A tyrosine on a strand of UPF0306 protein PM1958, from Pasteurella multocida, marked one side of the site studied here. Near it lay a strand isoleucine and a loop bearing histidines and leucines, and an 87-residue helical minibinder was modelled against this surface.

Target sequence: MHKRVVDFIKKQYLFTLACTENNLPWANAFYYVFDEKENRLIYITGDQTHHAKVLRNNSRVAGTIFVPTKFVPSLQGVQFTGRSSQLFSTQAEQARALYKTEYSHHLIDQLTVWQVELEYVRLVDNSLGLFSTIEWRKGQVVEETDHYA

Starting binder sequence: GKVVPSYEDFKKDLSEILKEIEASAGAKPAKAEKILKKLKILIDRYSNNYQMKATFESLYIFAEEKAGKEYNEDDQRELQFIYLIFF

The two are predicted to dock like this:
Amino acid sequence: MHKRVVDFIKKQYLFTLACTENNLPWANAFYYVFDEKENRLIYITGDQTHHAKVLRNNSRVAGTIFVPTKFVPSLQGVQFTGRSSQLFSTQAEQARALYKTEYSHHLIDQLTVWQVELEYVRLVDNSLGLFSTIEWRKGQVVEETDHYA
Amino acid sequence: GKVVPSYEDFKKDLSEILKEIEASAGAKPAKAEKILKKLKILIDRYSNNYQMKATFESLYIFAEEKAGKEYNEDDQRELQFIYLIFF
């Protein structure tokens, strides 16, 4: 994943996550931590929430991470797709430990831990030139040198 | 009794007590004591659901620590963090 995309996602803390069941969409905001090594977003939630019930039946998600601004040249944001699933056992404890590097709250130990495995990411960053975008897809080979640099 | 509260009951109770806690910022000790009593009732009501009980226990700790105090930005973020977990 391009460094600018990684740096943007690591700098933010709140995403909107959209899920769907029977073509009926639902969306929530979550506080997240980015796991760069696994290209995933980690969040916590209650096990009886509407989105948790939807996600257990359909793991496909889309979402956004945008910096709120009315000033167009400062517009920055990520659009993403992926799969969201609840973690269990050792995987949950590893993700919970990573989540605790950014958030300090005792409820983190009491709640269900979830991930978004990123499959596609698009950064929109007008500071790189108006309407500039950078894309990433799971399974894309990252070269050590830029072809155009 | 033995009636198990629904998840919808939990969301209603959570939303209501969050509003009361926020409105109590800087209030007299008697108002804080009333909120703490309500939170004890809620902790008991949800005692058969670990996550729901822990949510109201977390709010009890917050309300007890902040009794009679104004809320700073970190306090507001903590209340919002709890809200967004369930909503």

Every structure and outcome below was predicted by computation, and none was measured. Each candidate was made from the working design, the best binder up to that point, and compared with it. All replacements were in the binder.

## Candidate 1: D74E

D74E lengthened an acidic side chain on helix 4 that had no lasting contact with the target. The variant's affinity was predicted to stay level with that of the working design. The glutamate could not be placed reliably, and D74 was retained.

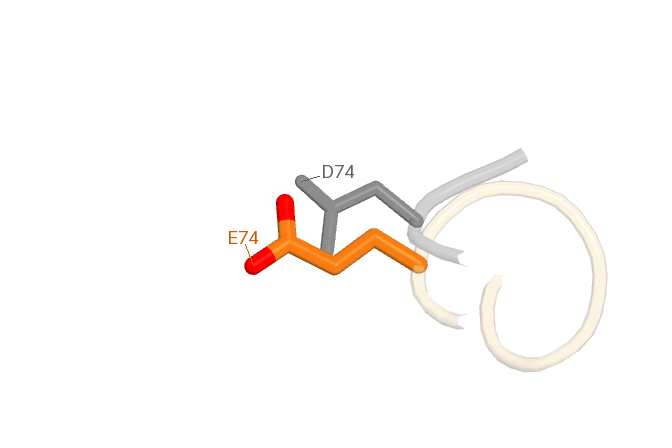
D74E, with the old side chain in gray and the new in orange; target residues, blue in the close-ups, were too distant to be drawn here. Here and below, any dashes link polar atoms that lie close in one sampled model; the description keeps to bonds found in a majority of the models.

## Candidate 2: Y7H

Y7H put a smaller ring on helix 1, where the tyrosine rested against target Q48 and T49. In silico, affinity was on par with the working design. Histidine reached the same two residues, suggesting that either ring could cover this polar patch. Y7 stayed.

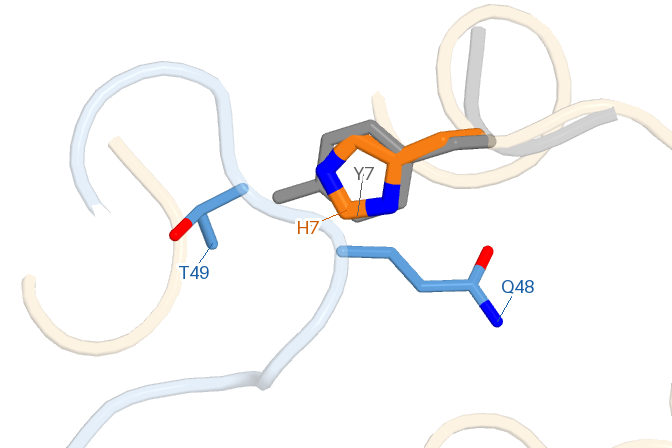
Y7H beside target Q48 and T49.

## Candidate 3: N49K

N49K brought a positive charge to a binder loop whose asparagine only grazed target Q48. Introduced into the working design, it produced no net change in predicted binding. The lysine's position was too uncertain to interpret, and it was not adopted.

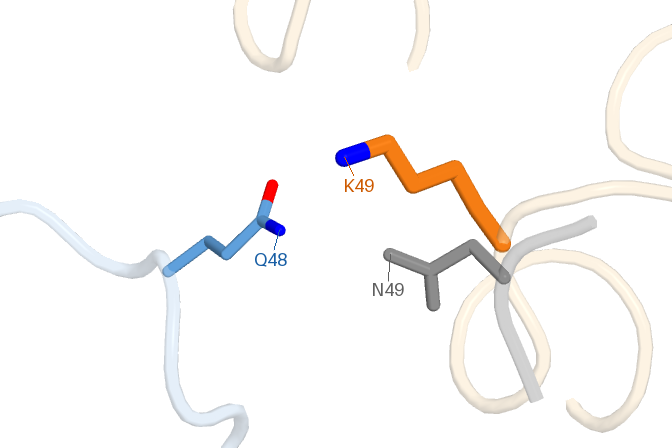
N49K beside target Q48.

## Candidate 4: E78F/I85A/F86M/F87N

E78F/I85A/F86M/F87N altered helix 4 and the binder's last residue. E78 had hydrogen-bonded to target H105, I85 had lain against target I44, T45 and L111, and F86 had covered target G46 and L111. Backbone hydrogen bonds had joined I85 to target T45 and F87 to target N28. Taken together, the replacements moved predicted binding upward, and all four entered the working design.

F78 lay against target H105, trading a polar bond for contact between rings. A85 gave up the isoleucine's packing but kept the bond to target T45 and added a backbone-to-backbone bond with target G46, perhaps because a small side chain let the main chains approach. M86 kept its predecessor's partners, whereas N87 only skimmed the surface. Binder F81 and I82 also reached target L107, while S58 lost its hydrogen bond to target H106. No single replacement could be credited with the gain.

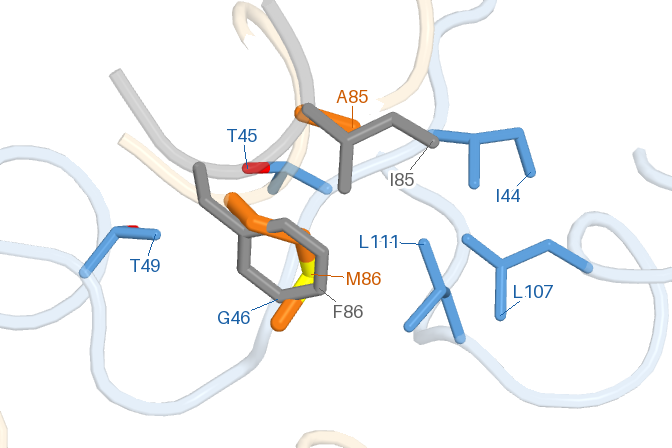
I85A and F86M with target I44, T45, G46, T49, L107 and L111.

## Candidate 5: N87Y

N87Y returned a ring to the binder's terminus, where asparagine brushed target N28, T49 and H51. It amounted to a neutral replacement for computed binding. The tyrosine found no stable partner, so its extra surface probably went unused, and N87 remained.

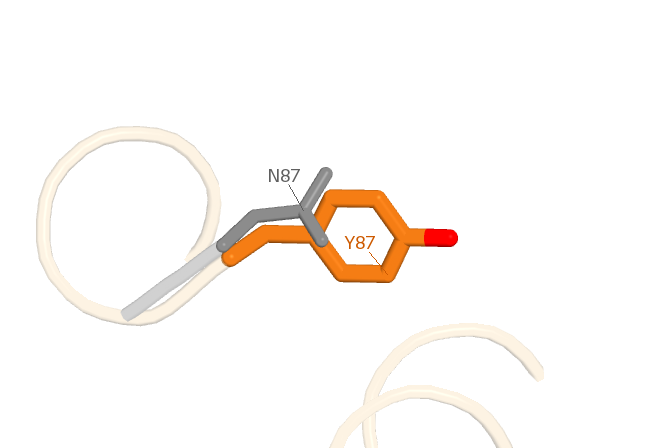
N87Y, with no target residue near enough to be drawn.

## Candidate 6: Q80N

Q80N removed one methylene from a helix 4 side chain that leaned on Y31, the target's strand tyrosine. Predicted affinity rose above that of the working design.

Asparagine preserved the packing and added a hydrogen bond to target Y31, and binder R77 also came against that ring. The shorter side chain probably held its amide at a better bonding distance, with less flexibility to lose on binding. Q80N was carried forward.

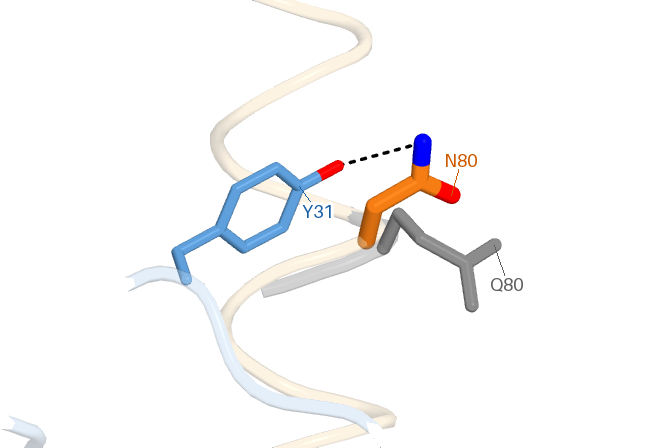
Q80N beside target Y31.

## Candidate 7: K31D/Q51E/I61D/A85T

K31D/Q51E/I61D/A85T introduced three acids and a threonine. Binder K31 on helix 2 and I61 on helix 3 had no persistent target contacts. Q51, on helix 3, hydrogen-bonded to the backbone of target D47 and Q110, and the backbone of A85 bonded to target T45 and G46. In silico, the variant's affinity matched the working design's, and it was set aside.

E51 kept only the first of the glutamine's two bonds, and binder Y50 lost hold of target Q110. T85 preserved both backbone bonds while adding contact with target I44 and T45. Gains and losses may have cancelled.

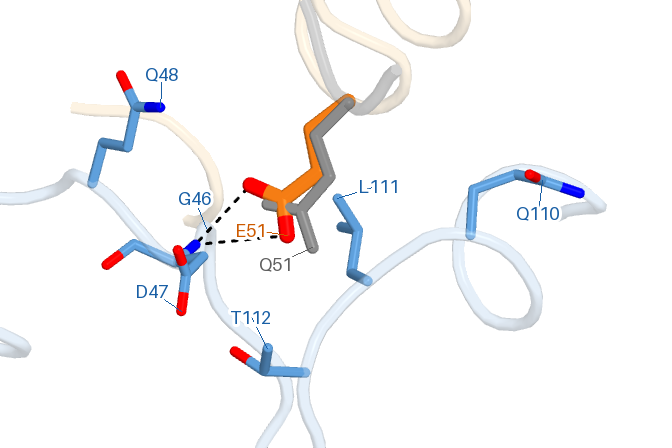
Q51E with target G46, D47, Q48, Q110, L111 and T112.

## Candidate 8: A23D/Q51E/T55S/M86F

A23D/Q51E/T55S/M86F again replaced the glutamine bonded to target D47 and Q110. A23 on helix 1 had no regular target partner, T55 on helix 3 grazed target L107, and M86 covered target G46 and L111. The set produced no net change in modelled binding and was not kept.

E51 again bonded only to target D47, while S55 and F86 reproduced the earlier contacts. Position 86 appeared to accept either large hydrophobic side chain.

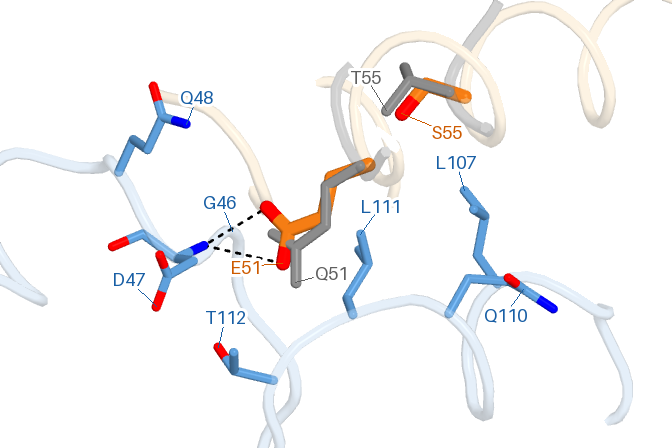
Q51E and T55S with target G46, D47, Q48, L107, Q110, L111 and T112.

## Candidate 9: D74E

D74E was tried on the revised helix 4, where the aspartate still lacked a consistent target contact. Predicted binding moved in neither direction. Glutamate just reached target H105, probably too lightly to matter, and D74 stayed.

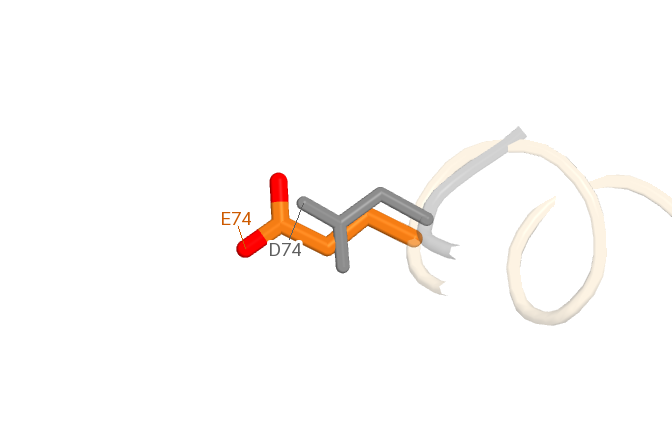
D74E, with no target residue close enough to be shown.

## Candidate 10: N49D

N49D placed a negative charge at the loop position that brushed target Q48. The prediction made it a neutral replacement, and it was not adopted. Aspartate hydrogen-bonded to target Q48, but binder Q51 lost its bond to the backbone of target Q110, possibly an even exchange.

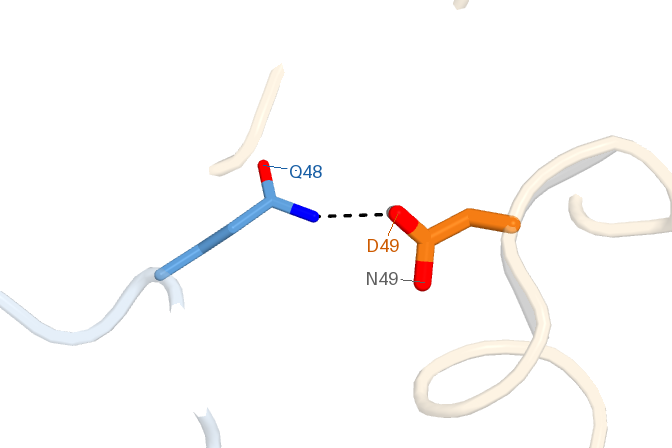
N49D beside target Q48.

## Candidate 11: S58W

S58W put the largest side chain on helix 3, in place of a serine in faint contact with target L107. Predicted affinity probably sank below that of the working design, so S58 was retained.

Tryptophan lay against target H106 and L107 and hydrogen-bonded to target Q110, while binder R77 left target Y31. These contacts did not explain a decline, since neutral candidates had lost the same R77 contact.

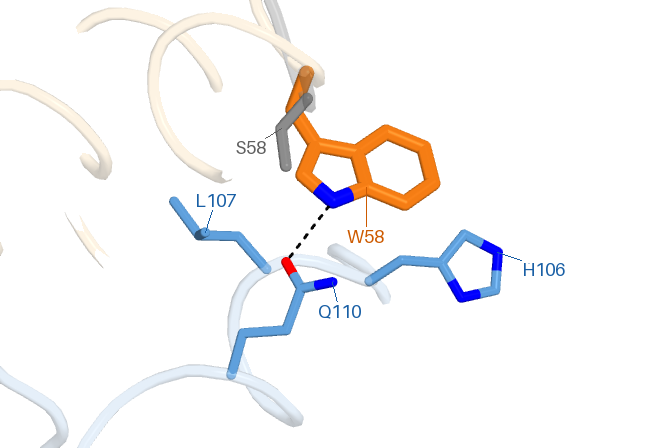
S58W with target H106, L107 and Q110.

## Candidate 12: I61S/R77Y/F81V/N87H

I61S/R77Y/F81V/N87H changed two residues in the middle of helix 4: R77, which lay along target Y31 and Y103, and F81, which sat among target Y31, I44, Y99, H105 and I108. I61 had no lasting contact, and N87 grazed target N28 and T49. In silico, affinity declined steeply relative to the working design, and the candidate was dropped.

Y77 kept the arginine's partners, and S61 and H87 made only glancing contacts. V81, however, reached target Y31 alone. An underfilled hydrophobic pocket was the likeliest cause, although the other replacements could have contributed.

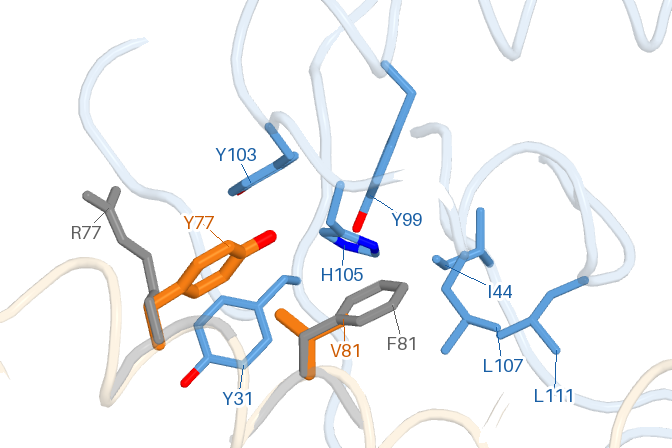
F81V and R77Y with target Y31, I44, Y99, Y103, H105, L107 and L111.

## Candidate 13: F81L

F81L changed only the phenylalanine surrounded by target Y31, I44, Y99, H105 and I108. Introduced into the working design, it produced a loss in predicted binding.

Leucine still met target Y31, I44 and Y99 and added Y103, but no longer reached H105 or I108. Hydrophobic character alone seemed insufficient: a pocket lined with aromatic residues probably favored the length and flat face of a phenyl ring. F81 was kept.

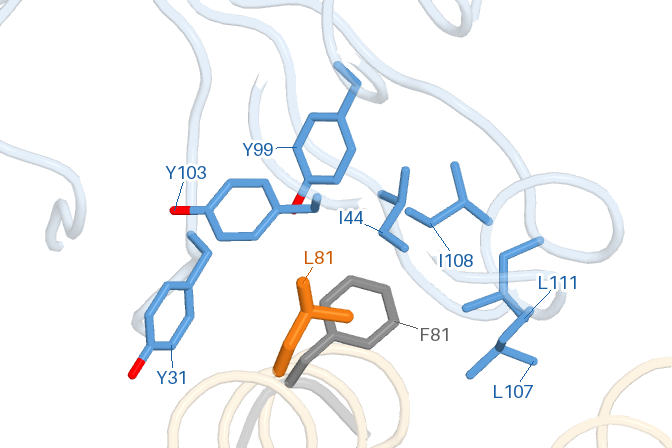
F81L with target Y31, I44, Y99, Y103, L107, I108 and L111.

## Candidate 14: Y50K/M52L/M86F/N87F

Y50K/M52L/M86F/N87F altered helix 3 and the end of the chain. Y50 had rested on and hydrogen-bonded to target Q110, and M86 had covered target G46 and L111. M52 had brushed target Q48, as N87 had target N28 and T49. Overall, computed binding went neither up nor down, and the working design stood.

K50 scarcely reached target Q110, L52 and F86 kept the earlier contacts, and F87 made a backbone hydrogen bond to target N28. The tyrosine's bond was apparently dispensable or compensated.

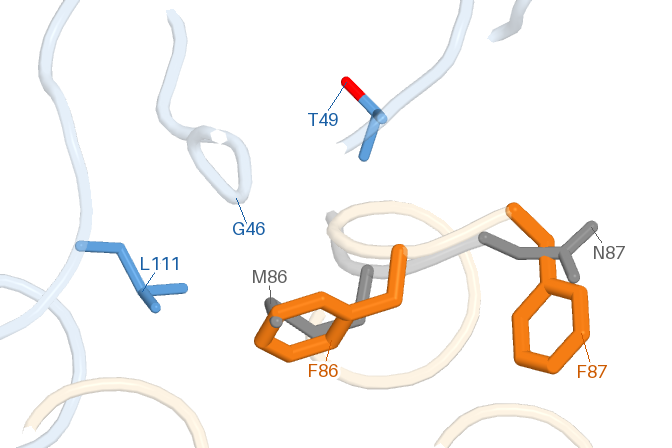
M86F and N87F with target G46, T49 and L111.

## Candidate 15: A85V

A85V added two methyl groups to the helix 4 residue whose backbone bonded to target T45 and G46. It proved a downgrade to predicted binding, and A85 remained.

Valine kept both bonds and gained contact with target I44 and L111, but on helix 3, Y50 parted from target Q110 and Q51 stopped packing against target D47. The nonpolar branch may have shifted how the binder sat. This was only a partial explanation, since neutral candidates had lost these contacts too. Nor did size alone account for it, because the similarly shaped but polar threonine had been tolerated alongside other replacements.

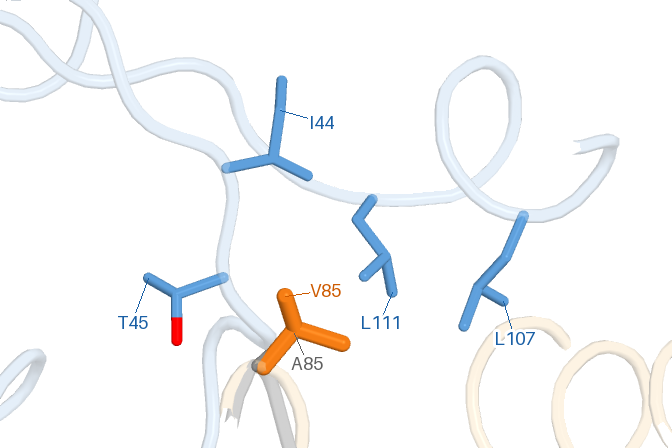
A85V with target I44, T45, L107 and L111.

## Candidate 16: N87T

N87T exchanged the terminal asparagine, in light contact with target N28 and T49, for another small polar residue. Affinity was predicted to stay level, and N87 was retained. Threonine merely skimmed target T49 and H51, consistent with a terminal side chain that contributed little.

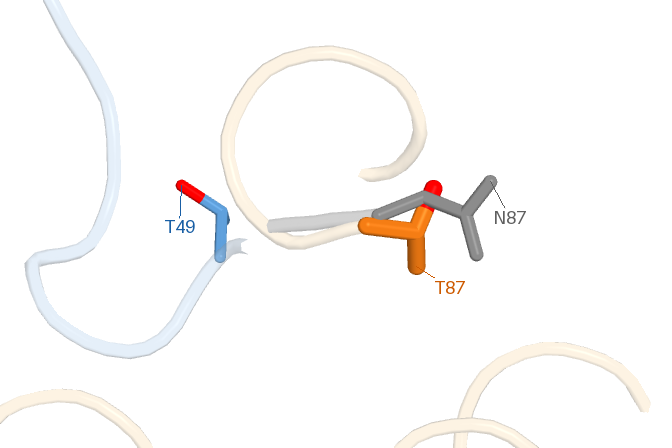
N87T beside target T49.

## Candidate 17: I82V

I82V trimmed one carbon from a helix 4 residue that rested on target L107. In silico, affinity improved over the working design, and the replacement was carried forward.

Valine still met target L107. Elsewhere, binder N49 gained a hydrogen bond to target Q48 and Y50 lost one to target Q110. The smaller side chain may have fitted more comfortably against the leucine, but the contacts did not establish a cause.

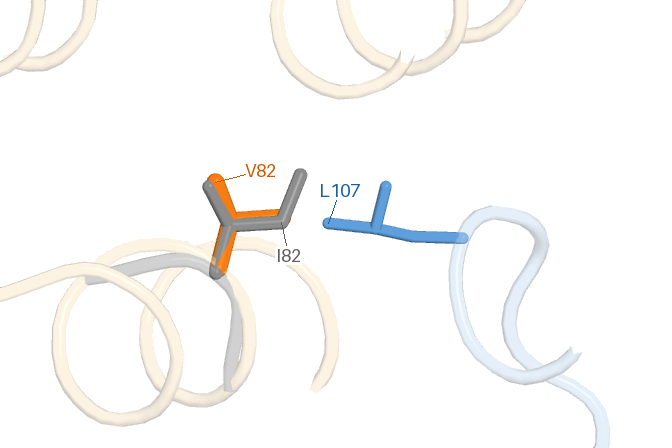
I82V beside target L107.

## Candidate 18: N49H

N49H replaced the loop asparagine, now hydrogen-bonded to target Q48. It produced no net change in predicted binding and was not kept. Histidine maintained the bond and added packing against the same glutamine. A polar contact between two loops probably offered little advantage over contact with water, whichever side chain made it.

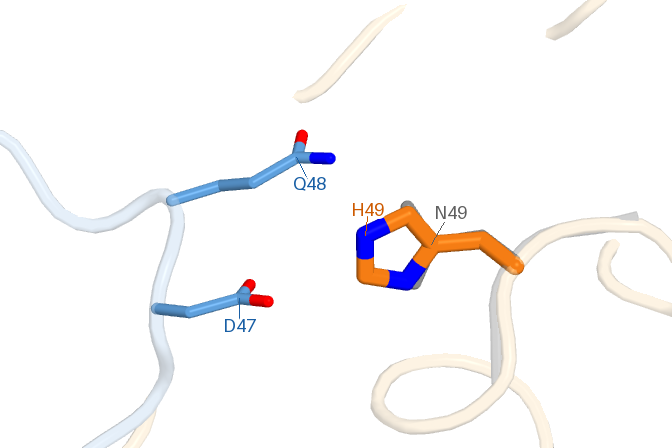
N49H with target D47 and Q48.

## The resulting design

The best design was candidate 17, which carried E78F/Q80N/I82V/I85A/F86M/F87N relative to the start. It was predicted to bind far better than the starting binder, with moderate confidence in the modelled interface.

Final binder sequence: GKVVPSYEDFKKDLSEILKEIEASAGAKPAKAEKILKKLKILIDRYSNNYQMKATFESLYIFAEEKAGKEYNEDDQRFLNFVYLAMN

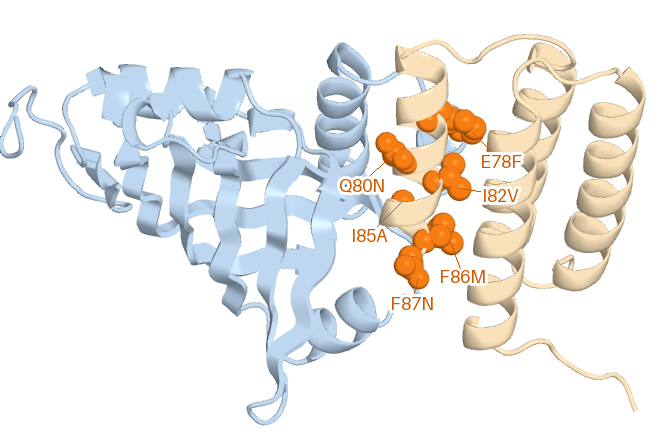
The whole final complex, with the target in pale blue, the binder in pale orange and the side chains that differed from the start as orange spheres.

## What the predictions favored

Helix 4 carried most of the interface. The predictions favored phenylalanine at binder position 81, filling the pocket formed by target Y31, I44, Y99, H105, L107 and I108. On either side they preferred compact residues: asparagine at 80 to hydrogen-bond to target Y31, and valine at 82 against target L107. Alanine suited position 85, where the backbone bonded to target T45 and G46, and either methionine or phenylalanine served at 86. Phenylalanine at 78 met target H105, although its benefit was never isolated.

On helix 3, Q51 bonded to the target backbone, and glutamate was tolerated there in combinations. Binder positions 7, 49, 74 and 87 were indifferent to the single replacements tried. The predictions argued against valine at 85, probably against tryptophan at 58, and most consistently against exchanging the ring at 81 for a smaller aliphatic side chain.